The target is a LacI family DNA-binding transcriptional regulator from Actinomycetaceae.

Target sequence: MATVSPGSVPAPTRSRTCTAADIARSLGVSRAAVSYALNGRPGISDTLRHRILEEAAKNGVEAKPAAAGLSDVMLGLILADVGNPFYSELAVSSSDAARARGCEIIMYHTADEPEAFISSVKMMLSHGVAGIMTTVVSADGMEASRILRSSGVPCVQVSRRVKGFPGAFVGMNDYLAGREIVQHLLRHGYRSIGIACGPASSSSSAMRERGMREALKAAGIRSRADWMINTRLSIDGGEMLARHLLSLTELPRAVACGTDAIAMGLMDGLMREGLRVPDDVAVTGYDGLLISRSELVGLTSIIQPRGRMAALAVDLLLSSEPITQVSLTCSHRLSIGHTCGCLPAANHGKESTS

Starting binder: MELIEALQVGNEVAIIFYDDGDIHVFIPESTEDALDMLISKLEELHEDGEITKEEMKEAIREFLEKLREKKVSNFSKLIRFVRRFFRR

This is the structural model for those sequences.
């Protein structure tokens, strides 16, 4: 009967490698505990895990990344505004993208307040997140910039960006999409067109509005100032827009809205007053929300590629080498419903790809 | 704006350009979408007075030439390739 005392047998240097059974014997623990430690599985104490990993390292045995360790990797998601349903859909896409890569999301929303953003960043750093995705909404984020730079935690701006803020950007071409949605209205023969976007402080809203205005300018259309409205990116903002437009002596024939939420609130407000969409006022949106594309709503809209944007953002955060000063721009699509005045046969045309 | 590179990424296309202190990468679904995105960016720059019509035409020509020259197989390789153009 041959016996070998744990701890008295060094790892062979020439003819064999240390095994999990060797580690278990050396420490006087079960093979299951060693397997859990080496494969990163929960079910043993941190003290025991540390002991096992130290012994494995002494003997040249590598520990695999844990399945639980993969699920324990946290990414932060900071949302600017929850009144716009797009951000809830972005959160789902981000969670799906993170989980596909063995990570989980912790999320917080700021309601566009700088102090809430700073506290969100600090909270996420205190939780040891591996990276942060954010929809930063203001240029006064200099304090948050300093905190992020000093932390070394990678950051990606998604959908909205502020120049000079640390981290990469992932989004879409809002200028092109804004032009395309107004060009679509122009192809219907509408010449009296309103534009309703969010605040200019949002880079995505500003670029959408620039594209929309450029389409009008290129068509030789002078827009009325009282048809160019900034409002909240919400259904309530769309209802306020409807009240404003109805107070005017002349309604626009069509309105290009900067979000689906604005479009839905506008349509609701117009319809409560007996107007028909599109017959009296055509309406388009921007986001391509799931509910907007239902037959009940049928909103002609720009589909933002949130799934791909989230996947790219997560991939950037998990990259082994840091990336800054990079902007990634994804394709969008024009989704044709009936609120613009298109007939069902025309819905198969791809306006954004021609 | 300065076009740095255009290349295939698997079945997709990427356009890499330098603009206003940043590296921009368009990742469209097709060559046609890539051209549309490039043209829209060039029109934006022309509107702002930063380039001429002739500079736009040259950028488009350069894009088409570069696209024929380079491929990478996936996104990770694209990102490693893009790192070559970071300014430090």
């Amino acid at each position: 009967m041959a016996t070998v005392s744990p701890g008295s047998v060094p790892a062979p240097t020439r003819s064999r490698t240390c095994t999990a059974a060797d580690i278990a014997r050396s420490l006087g623990v079960s093979r299951a505990a060693v397997s859990y430690a080496l494969n990163g599985r929960p079910g043993i104490s941190d003290t025991l895990r540390h002991r096992i990993l130290e012994e494995a390292a002494k003997n040249g045995v590598e520990a695999k990344p844990a399945a639980a360790g993969l699920s324990d990797v946290m990414l932060g998601l900071i949302l600017a505004d929850v009144g716009n349903p797009f951000y809830s859909e972005l959160a789902v896409s981000s969670s799906d993208a993170a989980r596909a890569r063995g990570c989980e999301i912790i999320m917080y929303h700021t309601a566009d307040e700088p102090e809430a953003f700073i506290s969100s960043v600090k909270m996420m750093l205190s939780h040891g997140v591996a990276g942060i995705m954010t929809t930063v909404v203001s240029a006064d984020g200099m304090e948050a910039s300093r905190i992020l730079r000093s932390s070394g935690v990678p950051c990606v701006q998604v959908s909205r960006r502020v120049k000079g803020f640390p981290g990469a950007f992932v989004g879409m071409n809002d200028y092109l999409a804004g032009r395309e949605i107004v060009q679509h209205l122009l192809r219907h023969g509408y010449r009296s067109i309103g534009i309703a976007c969010g605040p200019a402080s949002s880079s995505s809203s500003a670029m959408r509005e620039r594209g929309m205005r450029e389409a009008l300018k290129a068509a030789g259309i002078r827009s009325r100032a009282d048809w160019m409205i900034n409002t909240r990116l919400s259904i309530d903002g769309g209802e306020m827009l409807a009240r404003h437009l109805l107070s005017l002596t002349e309604l626009p024939r069509a309105v290009a809205c900067g979000t689906d939420a604005i479009a839905m609130g506008l349509m609701d407000g117009l319809m409560r007053e007996g107007l028909r969409v599109p017959d009296d006022v055509a309406v388009t949106g921007y986001d391509g929300l799931l509910i907007s594309r239902s037959e009940l709503v049928g909103l002609t809209s720009i589909i933002q590629p949130r799934g791909r944007m989230a996947a790219l953002a997560v991939d950037l955060l998990l990259s082994s080498e840091p990336i800054t000063q990079v902007s990634l721009t994804c394709s969008h699509r024009l989704s044709i419903g009936h609120t613009c005045g298109c007939l069902p046969a025309a819905n198969h045309g791809k306006e954004s790809t021609s | 704006m300065e076009l740095i590179e255009a290349l295939q990424v698997g079945n997709e296309v990427a356009i890499i350009f330098y603009d206003d202190g940043d590296i921009h990468v368009f990742i469209p679904e097709s060559t046609e979408d890539a051209l549309d995105m490039l043209i829209s960016k060039l029109e934006e720059l022309h509107e702002d007075g930063e380039i001429t019509k002739e500079e736009m035409k040259e950028a488009i020509r350069e894009f088409l030439e570069k696209l024929r020259e380079k491929k990478v197989s996936n996104f990770s390789k694209l990102i490693r390739f893009v790192r070559r153009f970071f300014r430090r």

All structures and binding effects here come from computation, not measurement.

Q: What does D22S do to the starting binder?

A: Predicted binding is reduced. Binder D22, on strand 3, forms a salt bridge with target R161, and with serine there the model cannot place the binder reliably. The missing negative charge is the likely cause.

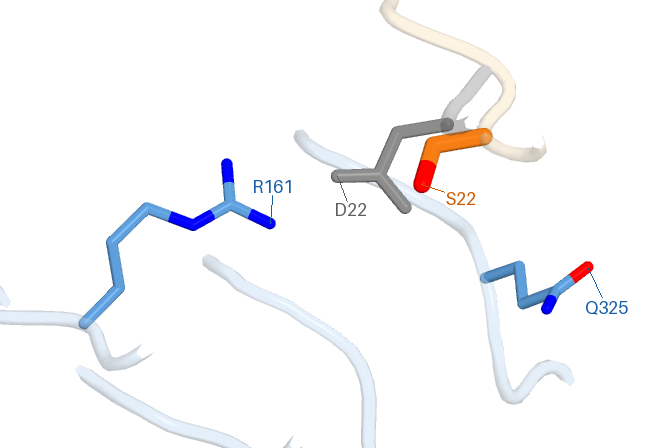
D22S near target R161 and Q325, with the old side chain gray, the new one orange and target residues blue. Here and below, any dashes link polar atoms that lie close in one sampled model; the discussion ignores those that don't recur across predictions.

Q: How does V25Y+D36N+I79L fare?

A: It underperforms in silico, with no dependable pose. In the starting design, binder V25 pairs its backbone with target S327 and T329 and lies against L328. Binder I79 contacts target L316 and I323, while D36 only grazes target L176. Tyrosine might crowd the paired strands, but the edits cannot be judged separately.

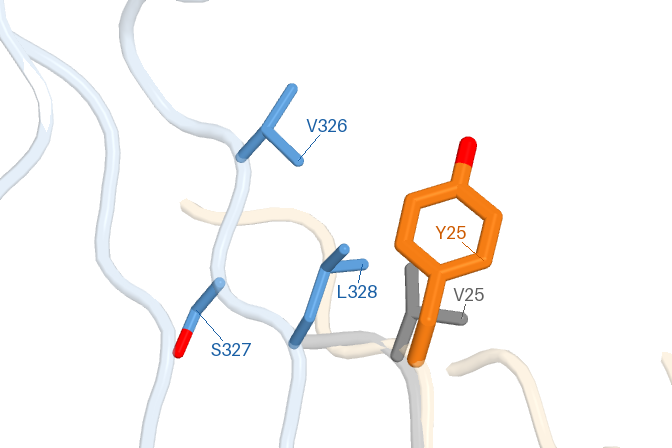
V25Y beside target V326, S327 and L328.

Q: What about I27G+M37L+E43R+D48Q?

A: The predicted effect is negative, and the pose becomes uncertain. Glycine removes the loop side chain that meets target L312 and L328, and M37L alters a contact with target T329. On helix 1, binder E43 and D48 give up the charges that pair with target R179 and R210. Any of these could matter.

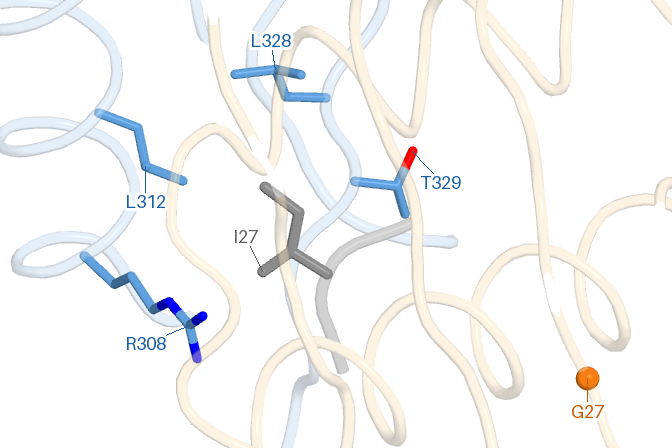
I27G, with the designs superposed, near target R308, L312, L328 and T329.

Q: What happens with E44Y?

A: Predicted binding is improved, and this candidate becomes the current lead. Binder E44, on helix 1, forms a salt bridge with target R210. Tyrosine instead hydrogen-bonds to that arginine and rests against it, Y175 and M207. The ring's broader contact appears to be worth more than the charge, even though binder E29 stops packing against target S331.

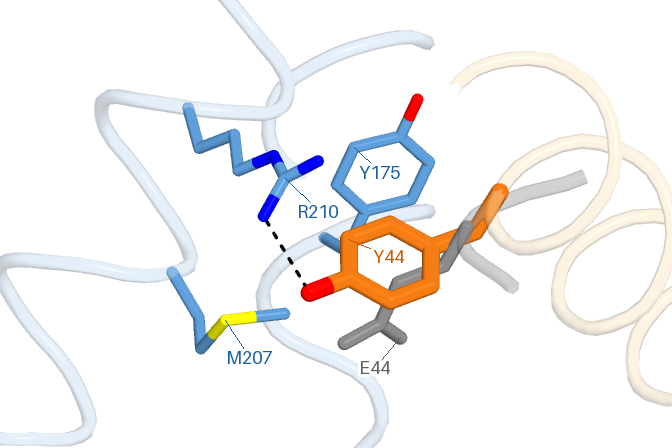
E44Y among target Y175, M207 and R210.

Q: With Y44 in place, what does D22E+I23V+S40A+F75T do?

A: It is predicted to bind more tightly, so all four edits carry forward. Binder E22 keeps the bridge to target R161 and also reaches Q325. Binder V23 pairs its backbone with target Q325 as well as S327, and A40 adds target Y175 to its contact with L176.

There are losses too. Binder T75 gives up phenylalanine's contacts with target L312, D315, L316 and L328, and I79 disengages. The group gains overall, but no single edit can claim the credit.

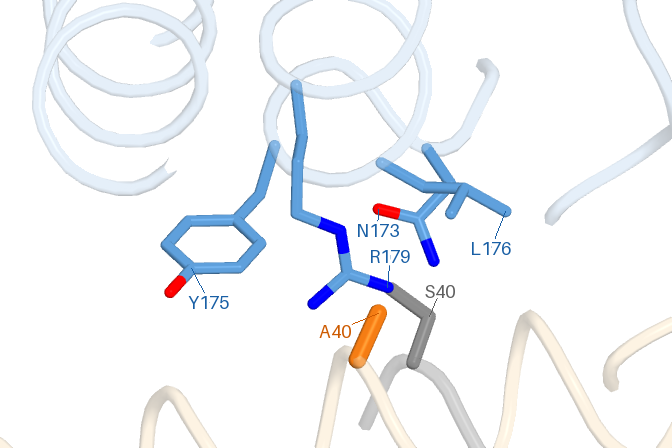
S40A near target N173, Y175, L176 and R179.

Q: How does E29N+A40S+E47K+D48N compare with the current lead?

A: Predicted binding is sharply reduced, and no reliable pose emerges. In the lead, binder E29 contacts target S331, A40 sits against target Y175 and L176, and E47 and D48 both pair with target R210. Reversing one charge and neutralizing the other beside that arginine is a plausible culprit, though not an isolated one.

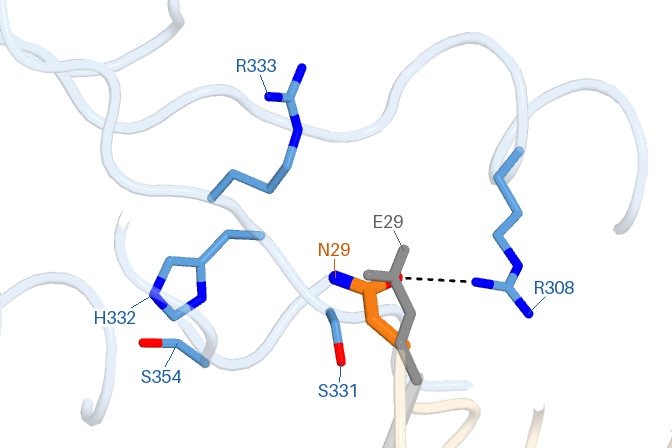
E29N with target R308, S331, H332, R333 and S354.

Q: And E22K+E29Q+E47Q+D48S?

A: This candidate is predicted to bind much more weakly, with its placement unresolved. Lysine puts a positive charge where binder E22 meets target R161, and the acids facing target R210 turn neutral. Those changes seem likelier to hurt than the milder swap beside target S331.

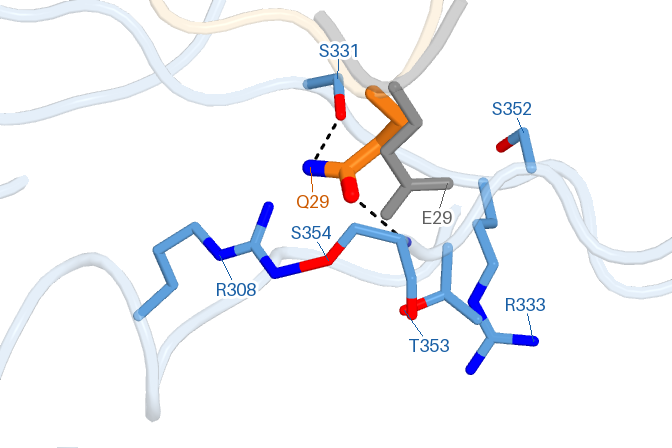
E29Q with target R308, S331, R333, S352, T353 and S354.

Q: What comes of V9L+F26L+E47K+F81L?

A: The predicted effect is strongly negative. Binder E47 hydrogen-bonds to target Y175 and bridges to R210, whereas K47 pairs with target E214 instead. Binder L81 keeps target I323 but loses L316, L26 still meets target T329, and position 9 stays clear of the target. Relieving the like-charge clash with E214 looks attractive, but may not repay the contacts lost.

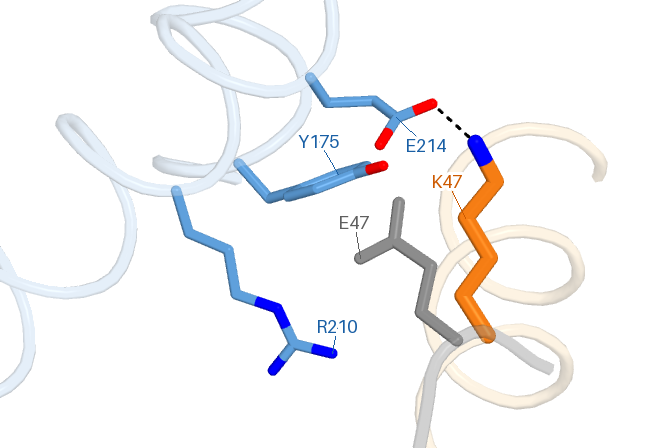
E47K among target Y175, R210 and E214.

Q: Where does D33T+A40T+F81I+R84V land?

A: It underperforms badly in silico, and its pose is unsettled. Branched threonine may fit poorly where binder A40 meets target Y175 and L176. On helix 3, valine cannot make R84's hydrogen bond to target S319, and isoleucine reshapes F81's contact with target L316 and I323. Binder D33 has only a marginal contact to lose, with target S331.

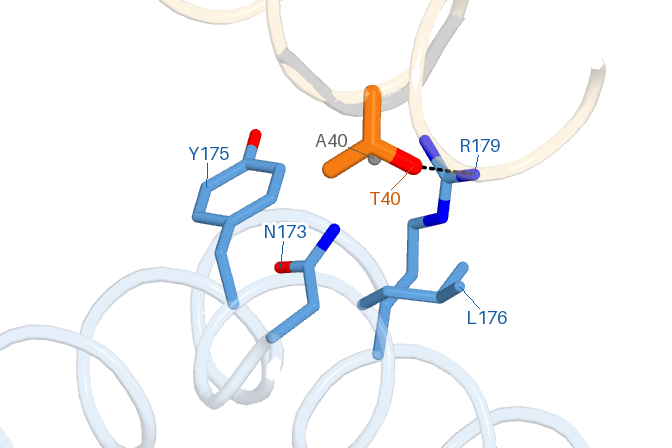
A40T near target N173, Y175, L176 and R179.

Q: What is the effect of E12Y+E22T+I27S?

A: Predicted binding is greatly reduced, leaving no trustworthy pose. Binder E12 and E22 lose the charges that pair with target R308 and R161, and a small polar serine replaces I27 against target L312. Each change plausibly removes an anchor.

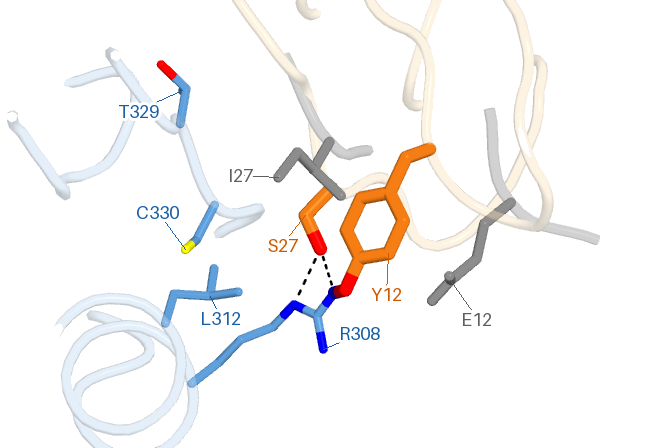
I27S and E12Y near target R308, L312, T329 and C330.

Q: What does I79F do alone?

A: Predicted binding is essentially unchanged, so the edit is not kept. Neither side chain holds a lasting contact with the target from this spot on helix 3. A salt bridge appears between binder E29 and target R333, without evident benefit.

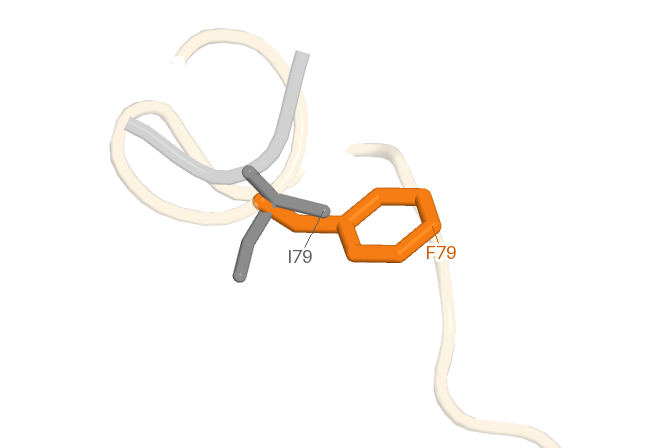
I79F, with no target residue close enough to be drawn.

Q: What about the same edit within E29Q+D33E+I79F+F86Q?

A: This candidate outperforms the current lead in silico and replaces it. Binder F79 now nestles against target D315, L316, I323 and L328, while Q86 and R83 engage target I323 and E321, respectively. Binder E33 hydrogen-bonds to target S331, which aspartate only brushes, and Q29 preserves glutamate's contacts there. Since I79F alone makes no difference, any benefit from its ring seems to depend on the accompanying edits.

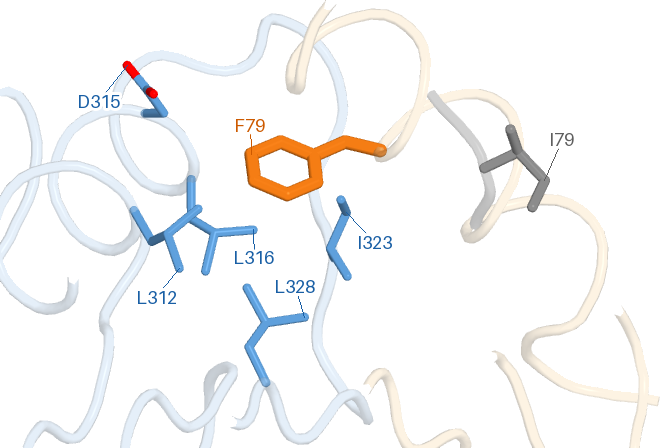
I79F, with the designs superposed, among target L312, D315, L316, I323 and L328.

Q: How does V9L+D36T+S76E perform?

A: Predicted binding stays about level, and the lead stands. Binder E76 gains hydrogen bonds to target S319 and S320, T36 settles against target L176, and L9 skims target R308. However, binder Q29 and E47 lose their hydrogen bonds to target S331 and Y175, respectively. Gains and losses may cancel.

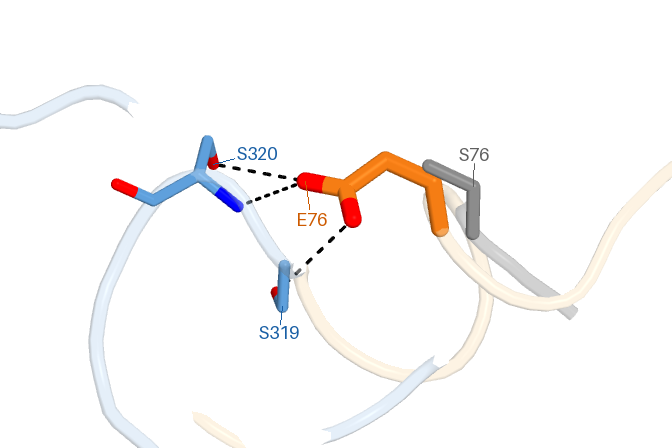
S76E beside target S319 and S320.

Q: What follows from I27L+D36M+E43D?

A: The predicted effect is positive, and these edits join the lead. Binder L27 retains the contact with target L312 and the backbone pairing with T329, D43 still bridges to target R179, and M36 only grazes target L176 and E180. Binder Q29 loses its backbone hydrogen bond to target S331, and F79 parts from target L328. The contacts do not explain the gain.

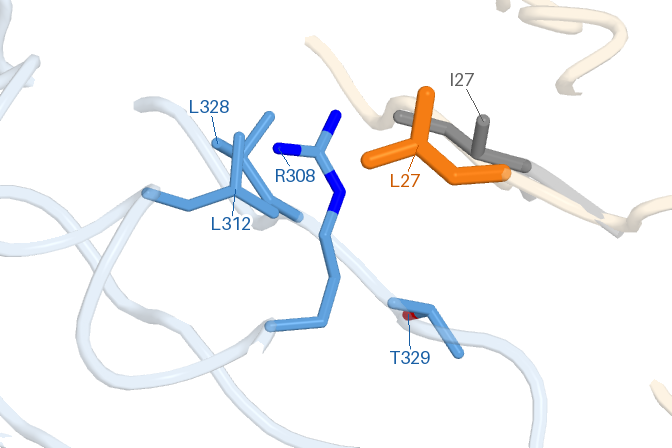
I27L near target R308, L312, L328 and T329.

Q: What does E33D+D43E+Q86K do?

A: It is predicted to bind far more weakly. The shorter binder D33 loses hold of target S331, and K86 hydrogen-bonds to target T324 without glutamine's bond to its backbone. Binder E43 keeps the bridge to target R179, while V23 slips off target V326. These losses may contribute, though they look modest for so large a drop.

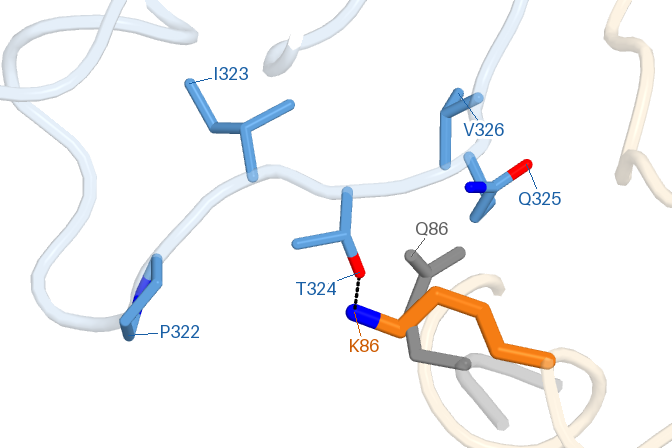
Q86K beside target P322, I323, T324, Q325 and V326.

The best design overall is the candidate made by I27L+D36M+E43D, predicted to bind far more tightly than the start: MELIEALQVGNEVAIIFYDDGEVHVFLPQSTEEALMMLIAKLDYLHEDGEITKEEMKEAIREFLEKLREKKVSNTSKLFRFVRRFQRR

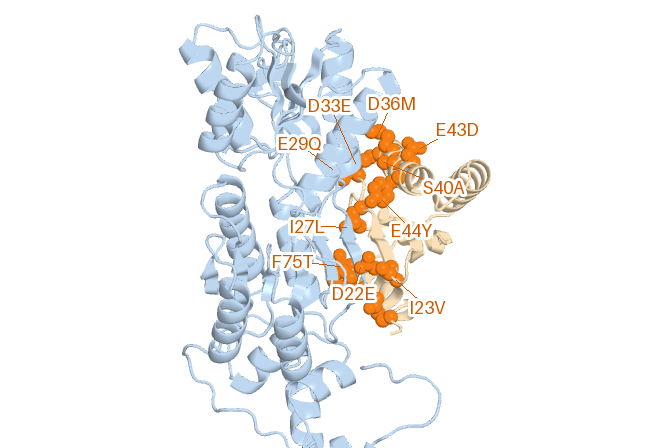
The final complex, with the target pale blue, the binder pale orange and side chains that differ from the start as orange spheres.

What does this target want from a binder? The predictions favor backbone pairing of binder residues 23, 25 and 27 with target Q325, S327 and T329, with nonpolar side chains at those binder positions. Around that pairing, they favor acids at binder 12, 20, 22, 43, 47 and 48, facing target R308, K163, R161, R179 and R210.

The clearest predicted gain is tyrosine at binder 44, against target Y175, M207 and R210. With support only from grouped edits, the predictions also favor alanine at binder 40, glutamate at 33 reaching target S331, phenylalanine at 79 against target L316 and I323, and glutamine at 86 beside target T324.

They disfavor dropping the acid at binder 22 and, less certainly, lysine at 47, tyrosine at 25, threonine at 40, and glycine or serine at 27.